Student: The surface this nanobody covers is a patch of strands and neighboring loops on large ribosomal subunit protein uL24.

The target sequence is: MESGKLLKTKIRVGDNVVVISGASAGKRGKVLAINKEKGRVVVEGVNKRDKYLRPSQANPQGGKVNIEFPIHISNVMYFCDRCKKGTRIGIQVKDNNKTRVCKGCGKSIDK

The starting nanobody is: EVQLVESGGGLVKPGGSLRLSCAASGFTFENYRMAWFRQAPGKEREFVSAIDVEGSTTYADSVKGRFTISRDNAKNSLYLQMNSLRAEDTAVYYCAAGNVFLEDIYDPRDYAYWGQGTLVTVSS

A model of the two together, with the target as the first chain:
Amino acid sequence: MESGKLLKTKIRVGDNVVVISGASAGKRGKVLAINKEKGRVVVEGVNKRDKYLRPSQANPQGGKVNIEFPIHISNVMYFCDRCKKGTRIGIQVKDNNKTRVCKGCGKSIDK
Amino acid sequence: EVQLVESGGGLVKPGGSLRLSCAASGFTFENYRMAWFRQAPGKEREFVSAIDVEGSTTYADSVKGRFTISRDNAKNSLYLQMNSLRAEDTAVYYCAAGNVFLEDIYDPRDYAYWGQGTLVTVSS
Repeated sequence: MESGKLLKTKIRVGDNVVVISGASAGKRGKVLAINKEKGRVVVEGVNKRDKYLRPSQANPQGGKVNIEFPIHISNVMYFCDRCKKGTRIGIQVKDNNKTRVCKGCGKSIDK
Repeated sequence: EVQLVESGGGLVKPGGSLRLSCAASGFTFENYRMAWFRQAPGKEREFVSAIDVEGSTTYADSVKGRFTISRDNAKNSLYLQMNSLRAEDTAVYYCAAGNVFLEDIYDPRDYAYWGQGTLVTVSS
């Protein structure tokens, strides 16, 4: 995935995902942010690092905070709570409406 | 568990004021970008205002000069002061929290956490 190419992904902010590779493999969490241009995702509880905040009116003390940093989206899969594992996302079309489904069990992901 | 709970909505006459509050829990509030969105009956959810972790604010053109967003990190609370209210401000107002790496502050799909909303009705 190179600079300037828009990422095609069925994963959305709010999805529950599992990390499938790297030091964080096996960790699960909610997707907090997606960068489609760089193919990056931020996952709750994953890849936490320090970020330095400058003092401001909202945070007058400033200082270091420990927050989730982006990881490559290829390192995650949608986690299906029915299948109890990472699964691929499929698309079901009904009456011109697209919904996301788990390819492991067929259950709708969209609510 | 993350929770965002809005309050302060109600019925008010045109020209009046309301102050919305959003109580947050279950996450480190000061690390999140906070926003207000609203949804009028039959319309799409639309951006109202956002405030980042450093306190910088952004407003939709339709509310600029009338609405003021603020946050109190010590109380884990987000506020929206709404003055000079108009009938077109009638909507359910939602509190949202977004990660600091969020790309598009205007897109509700980029926000991970949402409240259940509080109704504001501006009517004679």

How do they meet?

Tutor: The binder's CDR3 lies across the target's hydrophobic Leu32, Val42, Phe69 and Pro70, with polar Asn35 and Glu44 alongside. CDR1 meets target Ile67, and CDR2 faces the loop around target Ser56. Numbering runs sequentially along each chain, without an antibody scheme. All structures and binding outcomes here are computer predictions, not measurements.

Student: What does p.Phe101Arg do in CDR3?

Tutor: It brings a large predicted loss against the parent, meaning the best design so far. Binder Phe101 rests on target Val42, Phe69 and Pro70, a nonpolar patch that probably accommodates a charge poorly. The variant has no reliable pose, so its contacts are unknown.

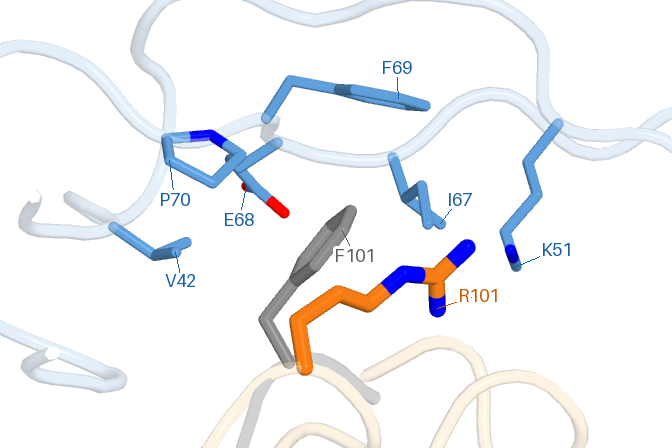
The p.Phe101Arg replacement laid onto the parent's pose, with the old side chain gray, the new one orange, and target residues including Val42, Phe69 and Pro70 blue. The close-ups each come from a single predicted structure, whose polar contacts are dashed; a bond that most other predictions lack is treated as absent in the text.

Student: And p.Phe101Val?

Tutor: This variant is expected to be a much weaker binder, and it too cannot be placed with confidence. Valine is nonpolar but short, which suggests that covering this patch also takes the size or flat shape of the ring. Phe101 stays.

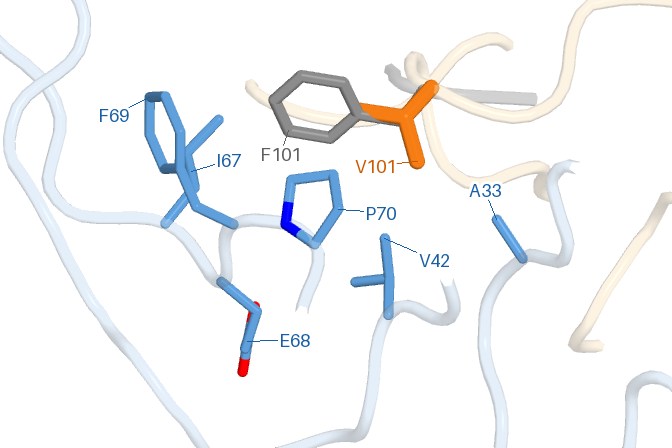
The p.Phe101Val replacement laid onto the parent's pose, near target Val42, Phe69 and Pro70.

Student: What about p.Tyr111Trp, further along CDR3?

Tutor: It is computed to be favorable, and the variant becomes the parent. Both the old ring and the larger new one only graze target Val13, so the contacts don't explain the gain.

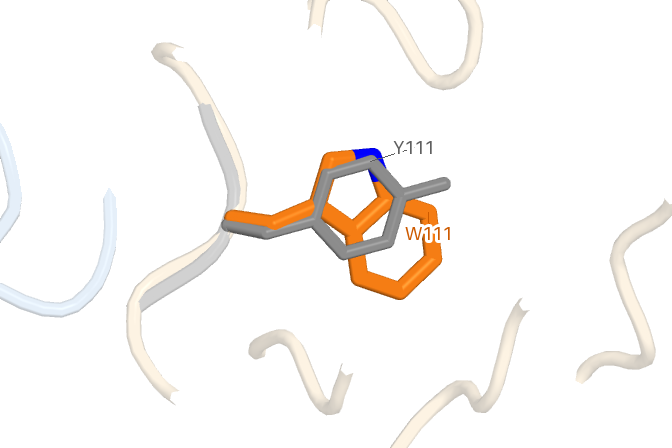
The p.Tyr111Trp replacement, with no target residue close enough to draw.

Student: How does p.Asp110Tyr fare next door?

Tutor: It is expected to reduce affinity and is dropped. Binder Asp110 brushes target Val13 and Leu32, and tyrosine adds only a faint contact with target Lys36. Meanwhile, the binder's framework Asn73 loses its hydrogen bond to the backbone of target Ala58, perhaps because the added bulk shifts the pose.

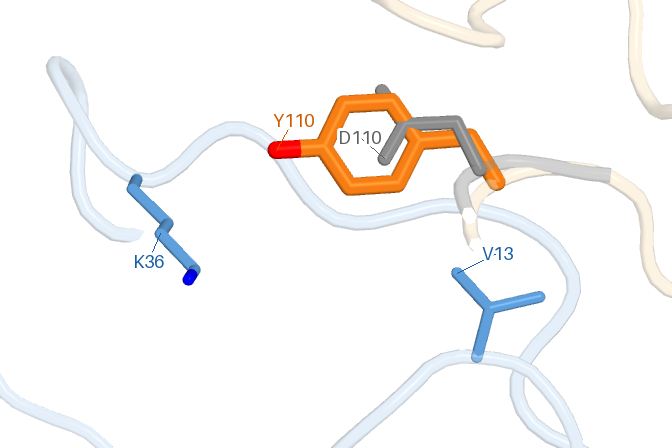
The p.Asp110Tyr replacement with target Val13 and Lys36.

Student: What happens with p.Val53Leu + p.Glu54Tyr in CDR2?

Tutor: The pair gives a predicted gain, and both are carried forward. Binder residue 53 leans on the target's Leu53 before and after. Binder Glu54 touches that leucine too and hydrogen-bonds to the backbone of target Arg54, whereas tyrosine lies along target Leu53, Arg54 and Ser56. Broader packing may outweigh losing that bond and the contact between framework Arg71 and target Ala58, but neither replacement can be credited alone.

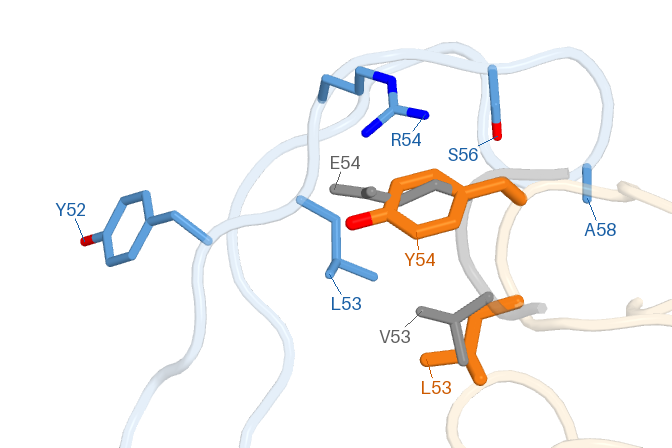
The p.Val53Leu + p.Glu54Tyr replacements with target Leu53, Arg54 and Ser56.

Student: And p.Tyr54Ile on that parent?

Tutor: Predicted binding is about the same, so Tyr54 stays. Isoleucine keeps the contact with target Leu53 but gives up target Arg54 and Ser56, suggesting those two contacts contribute little.

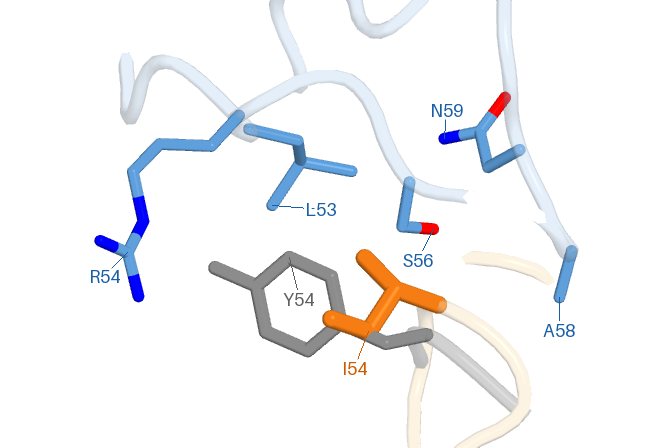
The p.Tyr54Ile replacement beside target Leu53, Arg54 and Ser56.

Student: What of p.Asn99Tyr + p.Glu103Met in CDR3?

Tutor: That variant is far less likely to bind, by the model. Binder Asn99 touches target Leu32, and tyrosine adds target Val42 and Glu68, hydrogen-bonding to the latter's backbone. However, Met103 loses the glutamate's hydrogen bond to target Asn35 and merely skims target Ile34, while binder Phe101 comes away from all three of its partners. Tyrosine may crowd it out, the lost bond may matter, or both. Neither replacement is kept.

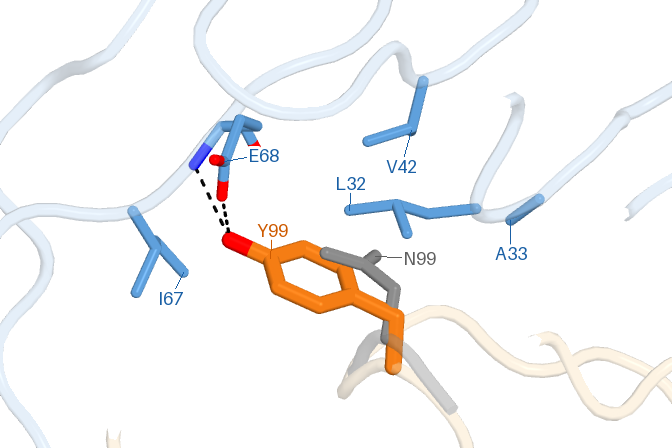
The p.Asn99Tyr replacement with target Leu32, Val42 and Glu68.

Student: How does p.Tyr54Arg compare?

Tutor: It is computed to be roughly neutral, leaving the parent unchanged. Of tyrosine's partners, arginine retains only target Leu53, while binder Val100 picks up target Lys51. The position seems to accept quite different side chains that can reach that leucine.

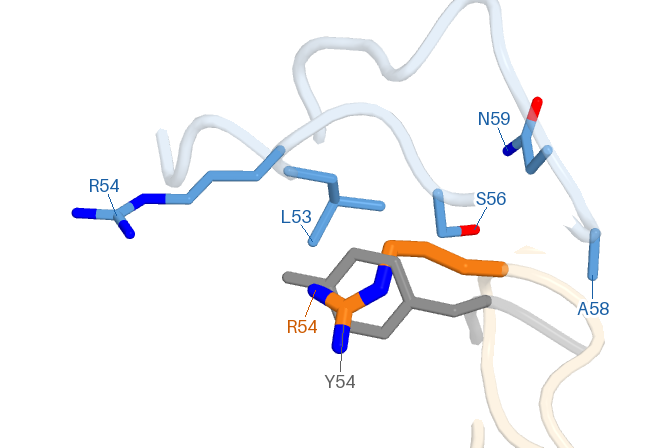
The p.Tyr54Arg replacement beside target Leu53, Arg54 and Ser56.

Student: And p.Asn31Asp + p.Asn99Val, spanning CDR1 and CDR3?

Tutor: Together they are computed to be unfavorable and are set aside. Binder residue 31 still meets target Val65 and Ile67, residue 99 still meets target Leu32, and Phe101 gains target Ile67, so the contacts offer no clear cause. A charge beside two hydrophobic residues could be costly, but the two effects aren't separated.

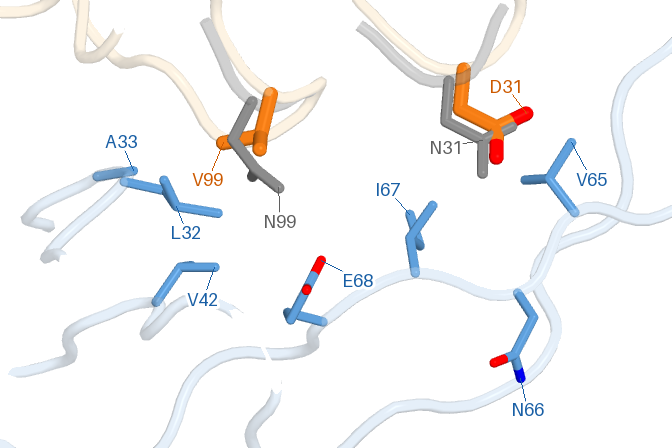
The p.Asn31Asp + p.Asn99Val replacements with target Leu32, Val42, Val65 and Ile67.

Student: What does p.Glu30Arg + p.Arg33Val do in CDR1?

Tutor: Expected affinity hardly moves, and the parent stands. Binder residue 30 has no stable target contact in either form, and residue 33 goes from none to a glancing touch on target Ala58. Binder Tyr54 loses target Arg54, again suggesting that contact is dispensable.

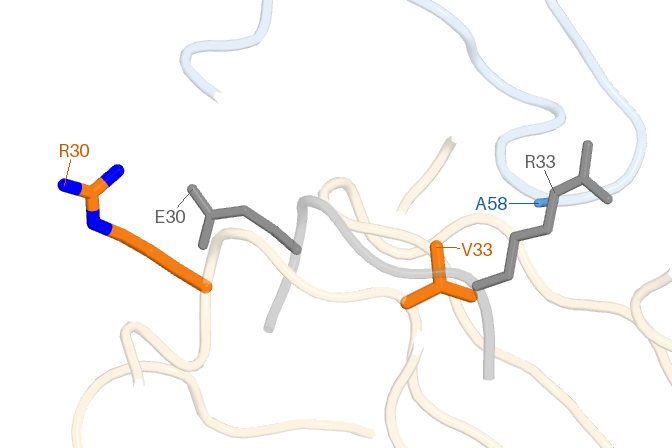
The p.Glu30Arg + p.Arg33Val replacements with target Ala58.

Student: What about p.Tyr113Trp in CDR3?

Tutor: A weaker binder is expected, so Tyr113 remains. Tyrosine sits against target Lys30 and Leu32 and hydrogen-bonds to target Glu44. Tryptophan touches all three but lacks that bond. Although binder Ala112 gains a backbone hydrogen bond to target Lys30, tyrosine's hydroxyl appears to be the better match for the carboxylate.

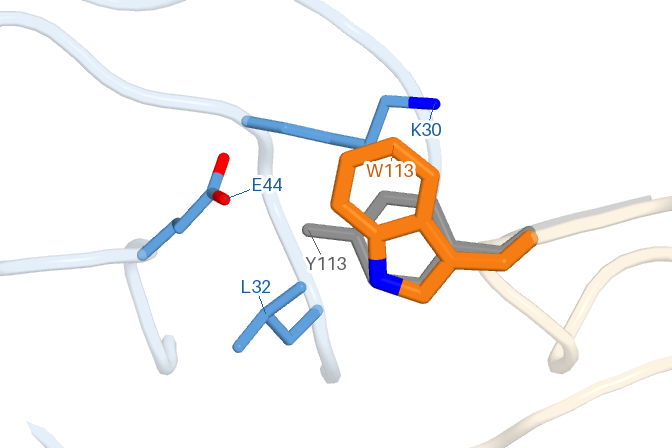
The p.Tyr113Trp replacement with target Lys30, Leu32 and Glu44.

Student: And p.Asn31Gly in CDR1?

Tutor: It is expected to enhance affinity and joins the parent. Asparagine presses against target Val65 and Ile67, which glycine scarcely reaches. In exchange, binder Thr28 meets target Val65 and binder Val100 meets target Lys51. Removing a polar group from this hydrophobic spot may let the neighbors settle in.

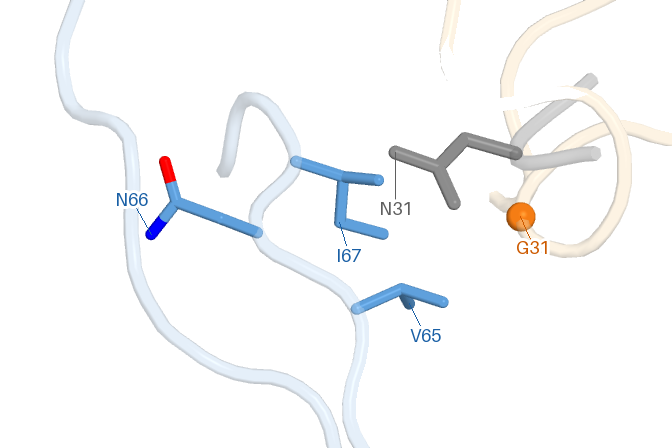
The p.Asn31Gly replacement with target Val65, Asn66 and Ile67.

Student: How does p.Asp110Thr do in CDR3?

Tutor: The model finds it about as likely to bind, and Asp110 is retained. Either side chain only brushes target Val13 and Leu32, so the charge here seems unimportant.

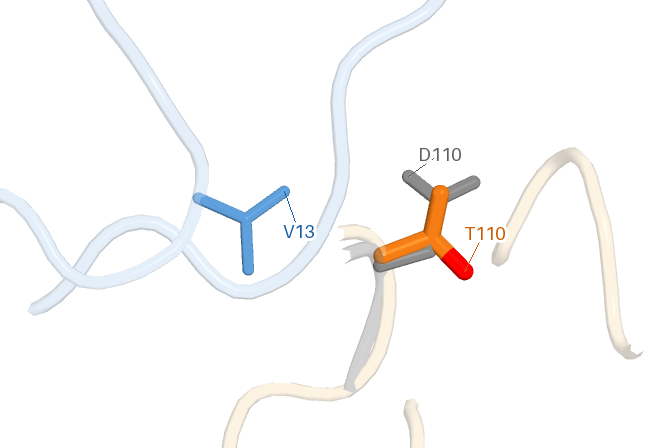
The p.Asp110Thr replacement near target Val13.

Student: What happens with p.Gly31Pro?

Tutor: There is no clear predicted change, so Gly31 stays. Proline restores close contact with target Val65 and Ile67, while binder Val100 loses target Ile67. Since rigid proline matches glycine, shedding the polar amide is a likelier explanation for the earlier gain than flexibility.

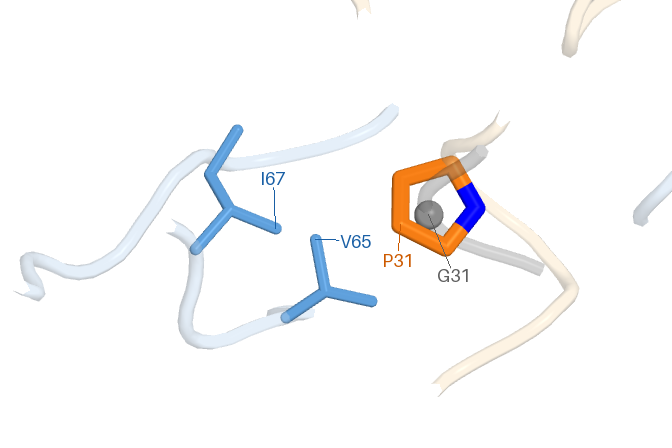
The p.Gly31Pro replacement with target Val65 and Ile67.

Student: And p.Asn99Phe + p.Glu103Ile in CDR3?

Tutor: The pair is computed to be strongly unfavorable and is not kept. In the parent, Asn99 touches target Leu32 and Val42, and Glu103 hydrogen-bonds to target Asn35. The variant yields no trustworthy pose to compare. Again a ring at 99 accompanies a nonpolar residue at 103, and either could be responsible.

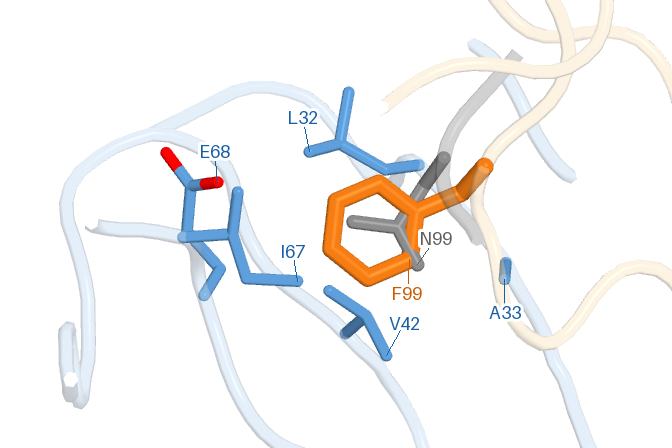
The p.Asn99Phe replacement with target Leu32, Val42, Ile67 and Glu68.

Student: What does p.Asn99Ile do?

Tutor: It gives a predicted gain and is carried forward. Isoleucine keeps target Leu32 and Val42 and adds target Ile67 and Glu68, although binder Val100 loses target Ile67. It plausibly fills this largely hydrophobic space better than asparagine. Valine may be too short and the rings too bulky, but each of those comes with a second replacement.

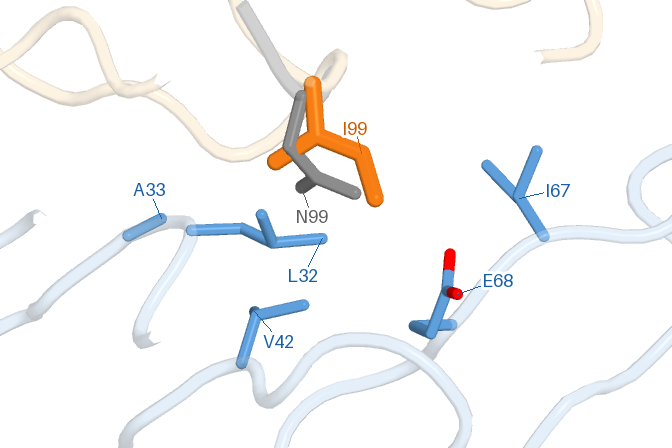
The p.Asn99Ile replacement with target Leu32, Val42, Ile67 and Glu68.

Student: Which design ranks best overall?

Tutor: The one carrying p.Asn31Gly + p.Val53Leu + p.Glu54Tyr + p.Asn99Ile + p.Tyr111Trp. It is expected to be a much stronger binder than the start, and its interface is predicted with confidence.

Its sequence is: EVQLVESGGGLVKPGGSLRLSCAASGFTFEGYRMAWFRQAPGKEREFVSAIDLYGSTTYADSVKGRFTISRDNAKNSLYLQMNSLRAEDTAVYYCAAGIVFLEDIYDPRDWAYWGQGTLVTVSS

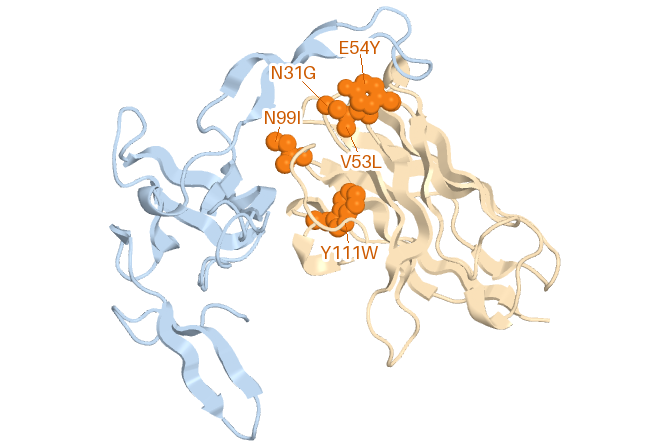
The whole final complex, with the target pale blue, the binder pale orange and side chains that differ from the start as orange spheres.

Student: So what does this target want from a binder?

Tutor: The predictions favor a hydrophobic center in CDR3, with Phe101 over target Val42, Phe69 and Pro70, and Ile99 against target Leu32, Val42 and Ile67. Hydrogen bonds flank it, from Tyr113 to target Glu44 and from Glu103 to target Asn35, though Glu103's contribution is never isolated.

Elsewhere on the binder, they favor glycine or proline at 31, tryptophan at 111 for unclear reasons, and Leu53 paired with a residue at 54 that reaches the target's Leu53, whether tyrosine, isoleucine or arginine.

They argue against a charged or small side chain at 101, tyrosine at 110, tryptophan at 113, and Asp31 together with Val99. An aromatic residue at 99 combined with a nonpolar one at 103 is also strongly disfavored, even where the ring makes new contacts of its own.